# Fitting a minibinder to a UspA domain protein

How does a small protein grip an exposed strand edge while suiting the greasy and charged side chains around it? That is the problem this site on a UspA domain protein from Actinomycetes poses for a 63-residue minibinder.

Target sequence: MTEERVYTIVVGIDGSPASKEALRWALWHAGLTRGSVTALMAWDTPLIYNWEVPGLEDFAATTARYLDKVINEVGGQTSIPISKEVAQAHPARALLDAARDKEADLLVVGNRGHGGLTEALLGSVSQHCVHHARCPVVVVRAPH

Starting binder: HIEIKELTKEEIWEALEEAIEEGKKEYRENGVEELYIHKDYDDGILVYYVNFKGKTTLLRLKQ

Predicted starting complex, target first:
Amino acid sequence: MTEERVYTIVVGIDGSPASKEALRWALWHAGLTRGSVTALMAWDTPLIYNWEVPGLEDFAATTARYLDKVINEVGGQTSIPISKEVAQAHPARALLDAARDKEADLLVVGNRGHGGLTEALLGSVSQHCVHHARCPVVVVRAPH
Amino acid sequence: HIEIKELTKEEIWEALEEAIEEGKKEYRENGVEELYIHKDYDDGILVYYVNFKGKTTLLRLKQ
Repeated sequence: MTEERVYTIVVGIDGSPASKEALRWALWHAGLTRGSVTALMAWDTPLIYNWEVPGLEDFAATTARYLDKVINEVGGQTSIPISKEVAQAHPARALLDAARDKEADLLVVGNRGHGGLTEALLGSVSQHCVHHARCPVVVVRAPH
Repeated sequence: HIEIKELTKEEIWEALEEAIEEGKKEYRENGVEELYIHKDYDDGILVYYVNFKGKTTLLRLKQ
């Protein structure tokens, strides 16, 4: 029996313009490949700060609502299947783990432009993903 | 060494699909080859830098 597999794209969302463009690109590509998109937003708190602020579940729920807002802003009424995920981890670790666990065909991230820097400069998350992913990585530049 | 190709929108799409599939095959078979694609704009013209096995190909949208 042949299993049909859906082309799976994992995209990293932190609310930045670059991450929104990454989501737009991922949705465009998913349309061409008849794939699905997993939109992932990571949250993390310093351990010292966590002792003083109870309610880790409140952080996750807040992150999920923010992720919903970003998805609605970028792709509101897309027909592309979007799975939403939030993770308590450093963003790069969360993305790499998700891509591995889902056997993603593609990992898409923003490049996080920096003032006074060249167009090719990568932020720390995108650089880490490019270096460590076990699937192809697409880095999307934010508009000026 | 950078190879430059000026392509239509459809040709870019096909080139990206081919590169991604080849990269997935390399990861599946060899486990160590990186494929990295950077979507960018050069003087307002859409470009993709496709980095694979230490080589870079620039796909530039032609009019």

All structures and binding outcomes here are computational estimates, and none has been measured. Each round changes the binder and compares it with the reference, the best design so far.

## Round 1: Glu33Met

Q: Binder loop residue Glu33 has no steady target contact. Gain, loss or no change from Glu33Met?

A: A large predicted gain, and this becomes the reference. Met33 rests against target Arg134, Cys135 and Pro136, while binder Tyr27 releases the latter two. A flexible, nonpolar chain probably suits this patch better than a carboxylate.

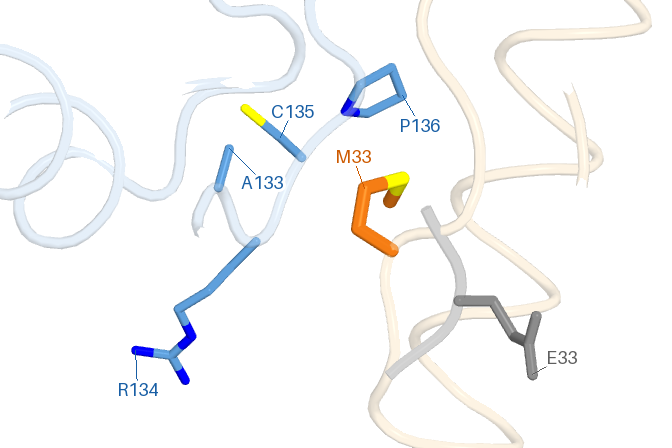
Glu33Met beside target Arg134, Cys135 and Pro136, with the old side chain gray, the new one orange and target residues blue. In every panel, a dashed line is a polar contact in that particular model; the text counts only contacts that most of the models share.

## Round 2: Glu17Ile

Q: Glu17, on the binder's helix, grazes target His29 and Thr33. True or false: Glu17Ile would boost affinity.

A: False; predicted affinity stays about level, and the reference stands. Ile17 meets target His29, apparently to little effect.

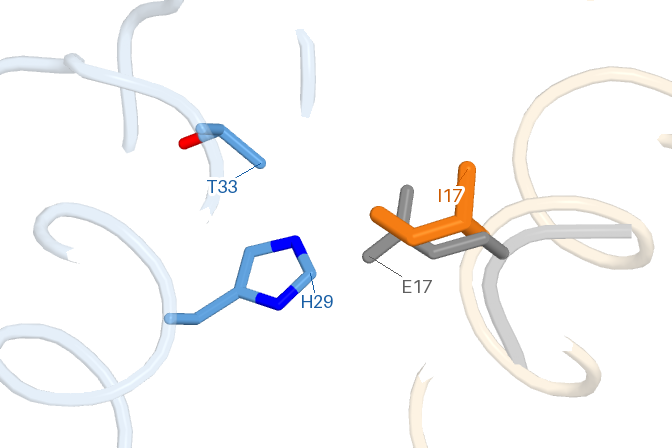
Glu17Ile near target His29 and Thr33.

## Round 3: Trp13Ala

Q: The binder's helical Trp13 lies against target Trp28 and Leu32. Does Trp13Ala weaken binding?

A: No, it strengthens predicted binding and joins the reference. Ala13 touches only target Trp28. The contacts do not explain the gain, though less bulk may let the helix settle.

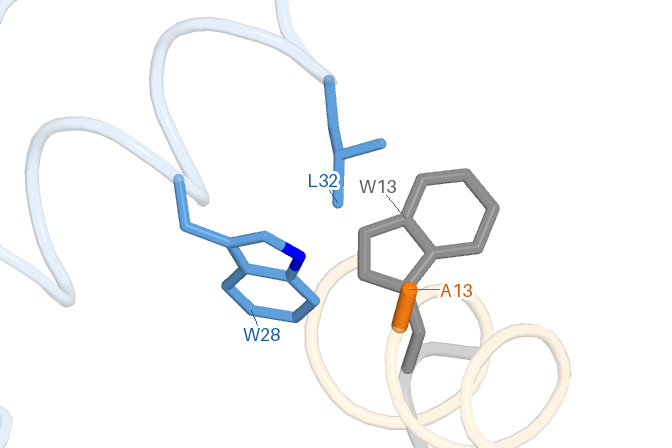
Trp13Ala near target Trp28 and Leu32.

## Round 4: Ile20Leu

Q: Binder helix residue Ile20 contacts target Leu106. Could Ile20Leu weaken the interaction?

A: Yes, the predicted weakening is severe. Yet Leu20 reaches target Leu106 and Pro136, and binder Lys24 adds a hydrogen bond to target Asp105's backbone. Isoleucine's branching near the backbone may fit better.

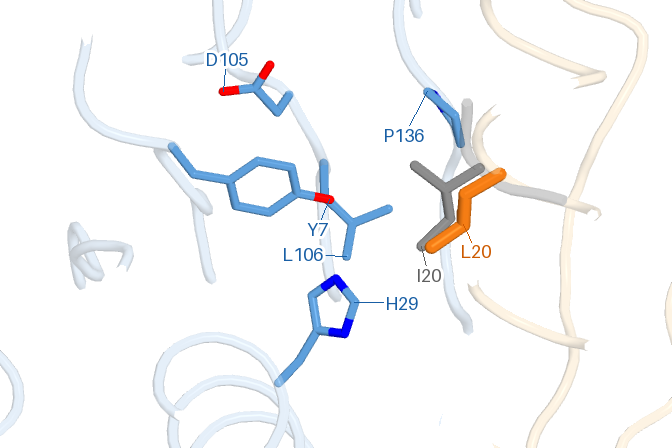
Ile20Leu near target Asp105, Leu106 and Pro136.

## Round 5: Leu35Asn and Asp40Arg

Q: On the binder's second strand, Leu35 touches target Pro136 and Asp40 forms a salt bridge with target Arg141. Would Leu35Asn with Asp40Arg bind more weakly than the reference, or more strongly?

A: Far more weakly, by prediction. Asn35 hydrogen-bonds through its backbone to target Val137 but leaves Pro136, as does binder Met33. Arg40 puts a positive charge beside target Arg141. Lost packing and repulsion could both contribute.

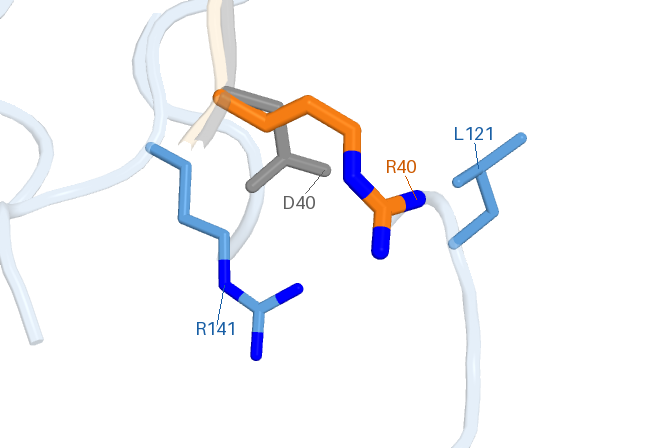
Asp40Arg near target Leu121 and Arg141.

## Round 6: Leu16Val and Ile20Leu

Q: In the binder's helix, Leu16 skims target Trp25 and Ile20 meets target Leu106. How would you summarise the effect of Leu16Val with Ile20Leu?

A: Greatly reduced predicted binding. Val16 still skims Trp25, while Leu20 trades Leu106 for target Pro136. Binder Lys24 loses its salt bridge, and binder Ile37 leaves target Val138. Ile20Leu could account for the decline alone.

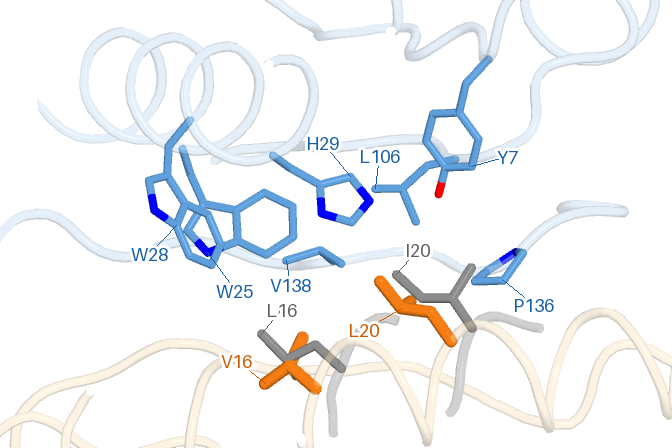
Leu16Val and Ile20Leu near target Trp25, Leu106 and Pro136.

## Round 7: Leu16Lys and Leu35Glu

Q: Binder Leu16 brushes target Trp25, and Leu35 rests on target Pro136. Gain, loss or no change from Leu16Lys with Leu35Glu?

A: A large predicted loss. No reliable bound arrangement emerges, but charges are plausibly costly beside these nonpolar surfaces.

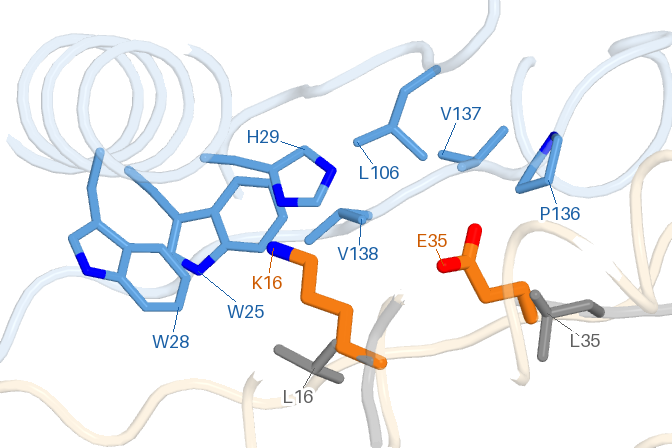
Leu16Lys and Leu35Glu laid onto the reference's pose, near target Trp25 and Pro136.

## Round 8: Leu16Phe and Ile20Leu

Q: Binder Leu16 grazes target Trp25, and Ile20 contacts target Leu106. True or false: Leu16Phe with Ile20Leu would boost affinity.

A: False; computed affinity drops sharply, and the binder's placement is uncertain. A larger residue at 16 evidently fails to rescue Ile20Leu.

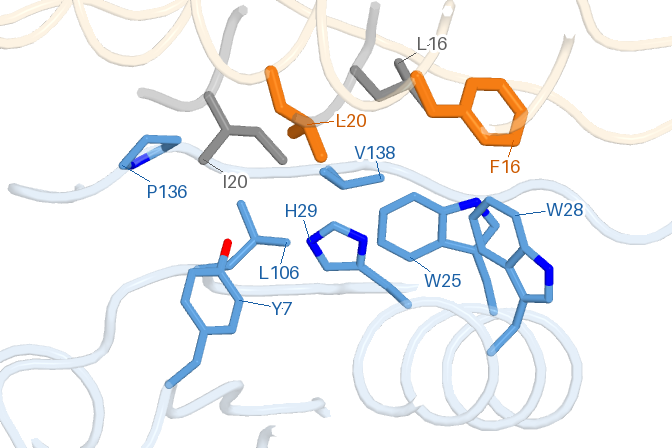
Leu16Phe and Ile20Leu near target Trp25, Trp28 and Leu106.

## Round 9: Leu16Tyr and Lys24Gln

Q: On the binder's helix, Leu16 skims target Trp25, while Lys24 lies against target Pro136 and forms a salt bridge with Asp105. Does Leu16Tyr with Lys24Gln weaken binding?

A: Yes, predicted binding is far weaker, with no dependable model of the complex. Neutral glutamine cannot form the salt bridge, though tyrosine may share the blame.

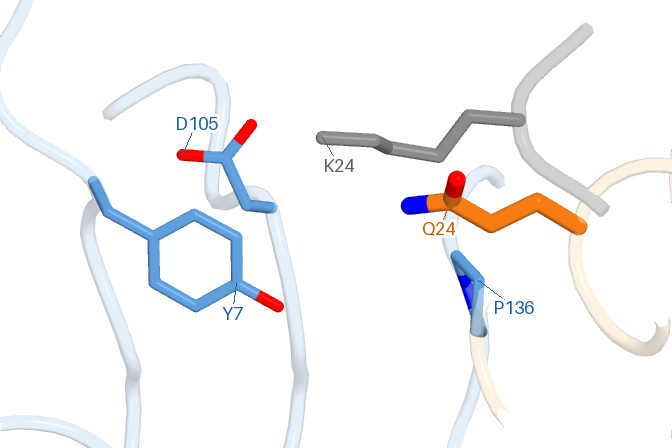
Lys24Gln near target Tyr7, Asp105 and Pro136.

## Round 10: Lys24Trp and Ile37Phe

Q: Binder Lys24 meets target Asp105 and Pro136. Binder strand residue Ile37 touches target Val138 and pairs its backbone with Val137 and Val139. Could Lys24Trp with Ile37Phe weaken the interaction?

A: Yes, a much weaker interaction is expected. Phe37 preserves the old contacts, while Trp24 adds target Cys135 but forfeits the salt bridge. Lost charge or excess bulk may be responsible.

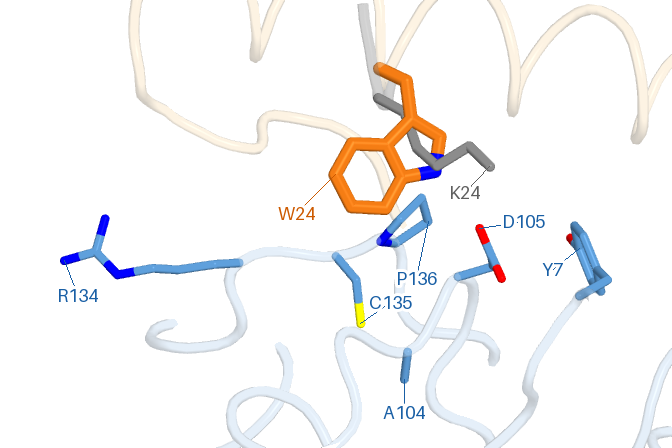
Lys24Trp near target Asp105, Cys135 and Pro136.

## Round 11: Tyr41Pro

Q: Tyr41, on the binder's second strand, leans on target Pro143. Would Tyr41Pro make binding weaker or stronger?

A: Much weaker, by prediction, and the binder cannot be placed reliably. Proline removes both the aromatic ring and a backbone hydrogen-bond donor, and may distort the strand.

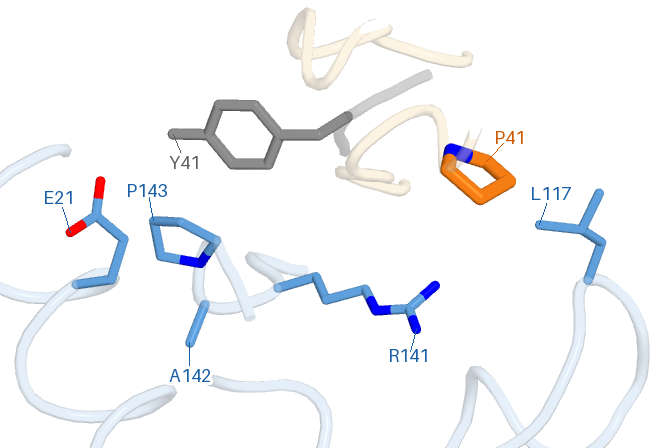
Tyr41Pro laid onto the reference's pose, near target Arg141 and Pro143.

## Round 12: Ile20Trp and Tyr48Met

Q: Binder Ile20 touches target Leu106. Tyr48, on the binder's third strand, lies against target Trp25 and hydrogen-bonds to it. What, in brief, follows from Ile20Trp with Tyr48Met?

A: Sharply reduced predicted binding, without a trustworthy geometry. Tryptophan may crowd the site, and methionine lacks tyrosine's ring and hydroxyl; their effects cannot be separated.

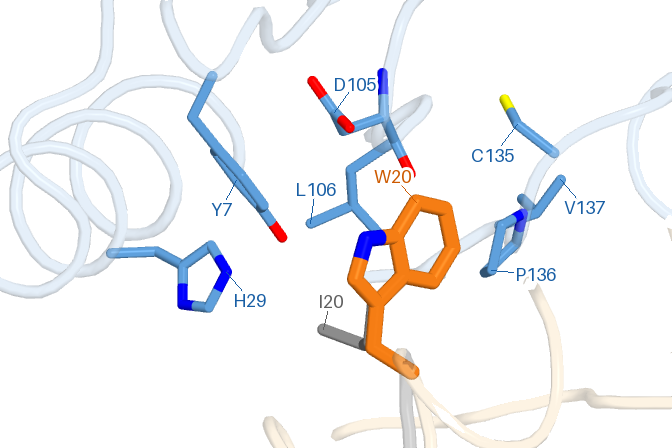
Ile20Trp laid onto the reference's pose, near target Leu106 and Pro136.

## Round 13: Ile20Phe

Q: Binder Ile20 sits against target Leu106. Gain, loss or no change from Ile20Phe?

A: A large predicted loss, although Phe20 reaches target Trp25, His29, Leu106, Pro136 and Val138. As with leucine, shape seems to matter more than extra contact.

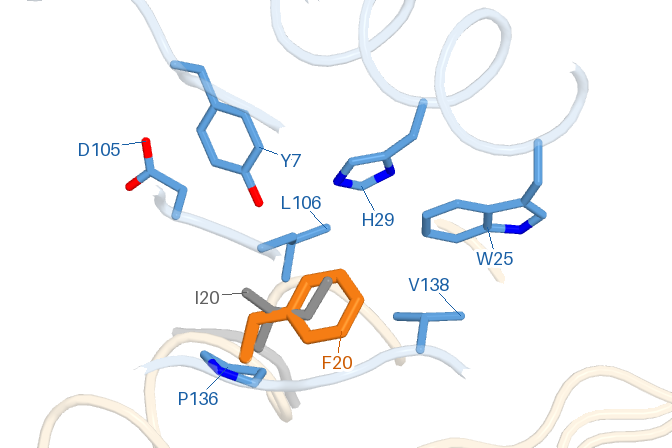
Ile20Phe among target Trp25, His29, Leu106, Pro136 and Val138.

## Round 14: Lys24Tyr

Q: Binder Lys24 touches target Pro136 and pairs with the charge of target Asp105. True or false: Lys24Tyr would boost affinity.

A: False; predicted affinity goes down. Tyr24 contacts target Cys135 and Pro136 and hydrogen-bonds to Asp105's backbone, which probably cannot replace the salt bridge.

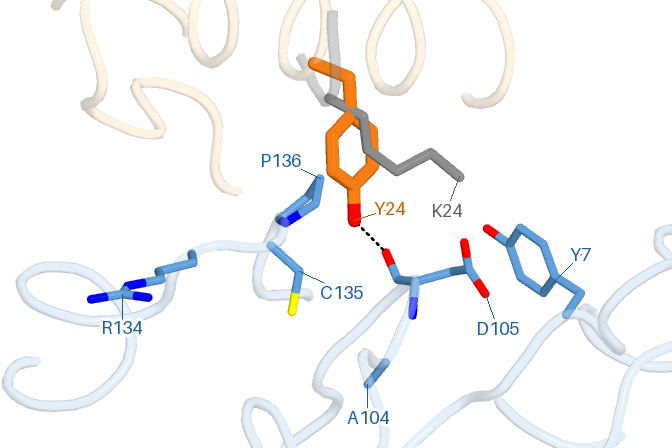
Lys24Tyr near target Asp105, Cys135 and Pro136.

## Round 15: Ala13Tyr and Met33Trp

Q: Binder Ala13 touches target Trp28, and Met33 covers target Cys135 and Pro136. Does Ala13Tyr with Met33Trp weaken binding?

A: Yes, computed binding falls steeply, and no clear docking emerges. Either ring could be too bulky for its position.

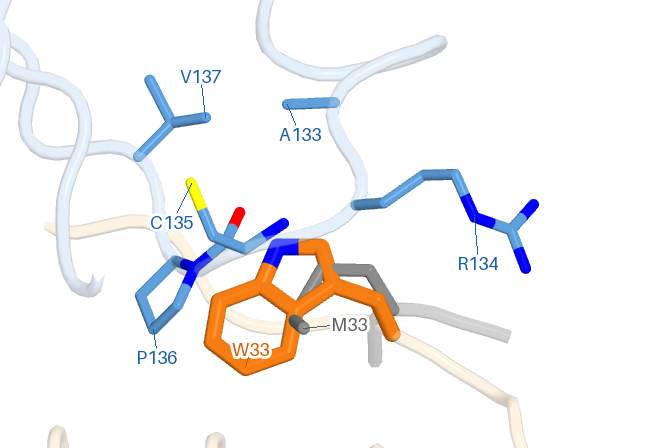
Met33Trp near target Arg134, Cys135 and Pro136.

## Round 16: Met33Val

Q: Binder Met33 lies over target Cys135 and Pro136. Could Met33Val weaken the interaction?

A: Yes, it is predicted to weaken it greatly. Val33 touches both residues and target Arg134, so lost partners are not the explanation. Short, branched valine may mould to this loop less well.

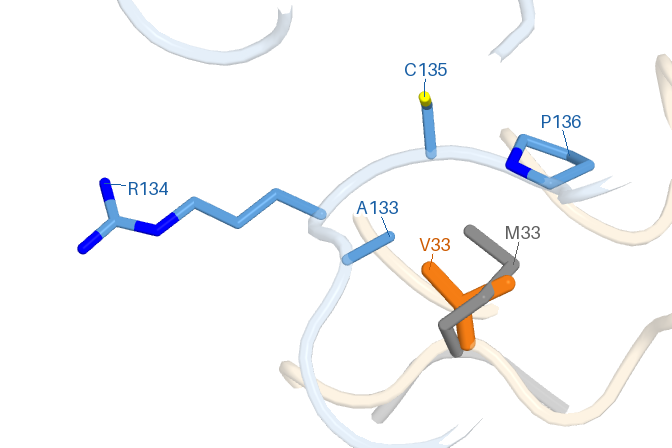
Met33Val near target Arg134, Cys135 and Pro136.

## Round 17: Glu17Ile and His38Tyr

Q: Binder Glu17 now lacks a steady partner, while binder strand residue His38 contacts target Leu122 and Val139. Would Glu17Ile with His38Tyr make binding weaker or stronger?

A: Stronger, by prediction, and both changes enter the reference. Ile17 meets target Thr33, and Tyr38 keeps histidine's partners. Added nonpolar contact may help, but neither change is tested alone on this background.

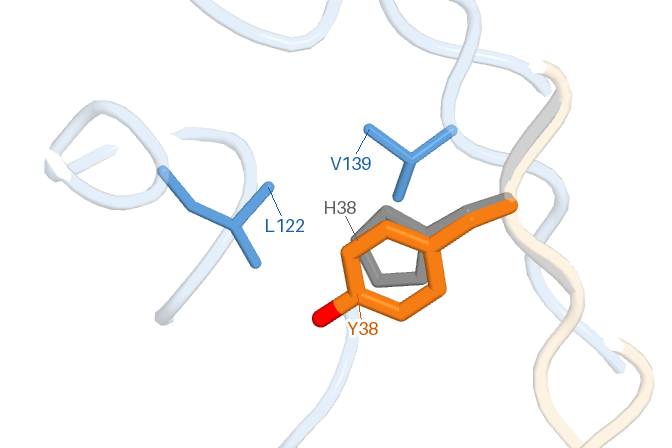
His38Tyr near target Leu122 and Val139.

## Round 18: Tyr38Thr

Q: Binder Tyr38 rests on target Leu122 and Val139. How would you summarise the effect of Tyr38Thr?

A: Essentially unaltered predicted binding, so the reference keeps tyrosine. Thr38 only grazes Val139, while binder Tyr36 gains contact with target Val137. A ring at 38 appears dispensable.

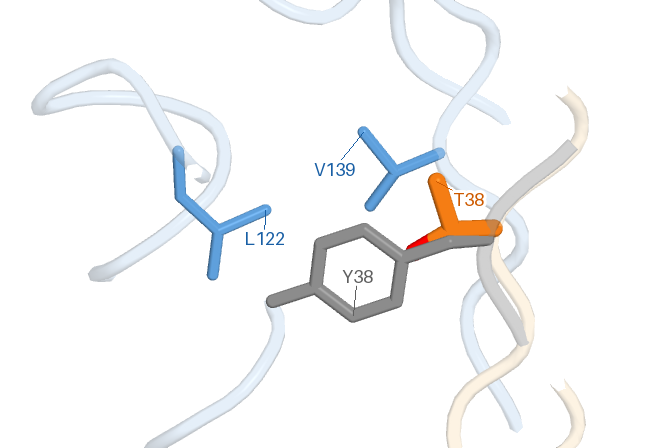
Tyr38Thr near target Leu122 and Val139.

## Round 19: Tyr38Ile and Thr56Val

Q: Binder Tyr38 touches target Leu122 and Val139; Thr56, on the binder's fourth strand, makes no lasting target contact. Gain, loss or no change from Tyr38Ile with Thr56Val?

A: A large predicted loss. With no reliable structure to inspect, the cause is unclear and could lie in either change.

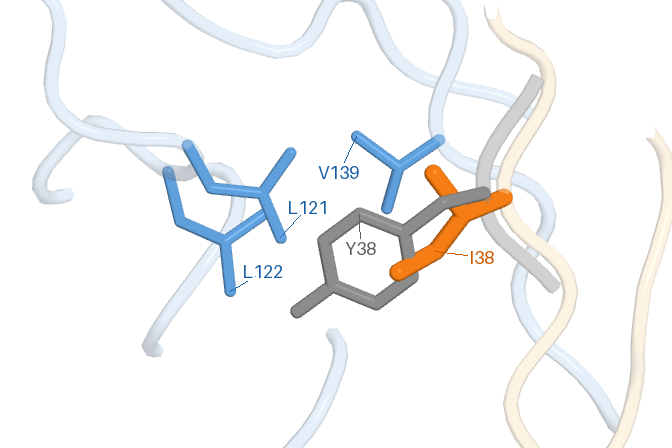
Tyr38Ile laid onto the reference's pose, near target Leu121, Leu122 and Val139.

## What this target wants

The best design, from round 17, carries Trp13Ala, Glu17Ile, Glu33Met and His38Tyr. It has a confidently modelled interface and is predicted to bind far better than the start.

Final binder: HIEIKELTKEEIAEALIEAIEEGKKEYRENGVMELYIYKDYDDGILVYYVNFKGKTTLLRLKQ

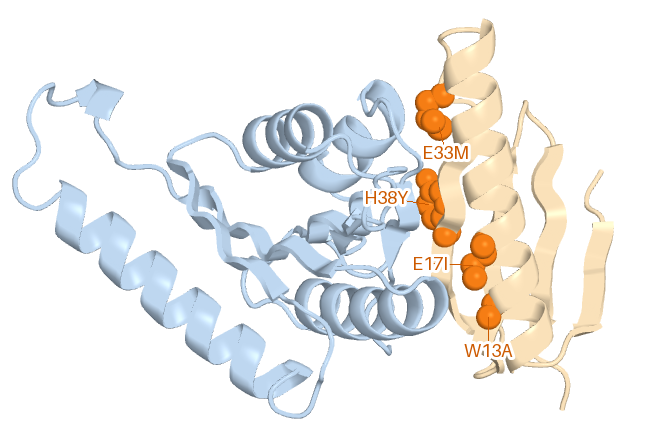
The final complex, with the target pale blue, the binder pale orange and side chains that differ from the start as orange spheres.

The predictions favor a binder strand whose Ile37 and Lys39 pair their backbones with target Val137, Val139 and Arg141. Around it, binder Leu35, Tyr41 and Tyr48 cover target Pro136, Pro143 and Trp25, while binder Lys39 and Asp40 form salt bridges with target Glu21 and Arg141. Most of these positions are not tested individually.

On the binder's helix and loop, they favor small alanine at 13, isoleucine at 20 against target Leu106, positive lysine at 24 facing target Asp105, and flexible methionine at 33. With isoleucine at 17, position 38 accepts tyrosine or threonine.

They disfavor leucine or aromatic rings at binder position 20, losing the charge at 24, glutamate or valine at 33, and proline at 41. Paired changes also caution against polar residues at 35 and a positive charge at 40. Matching shape and charge appears to count for more than touching additional residues.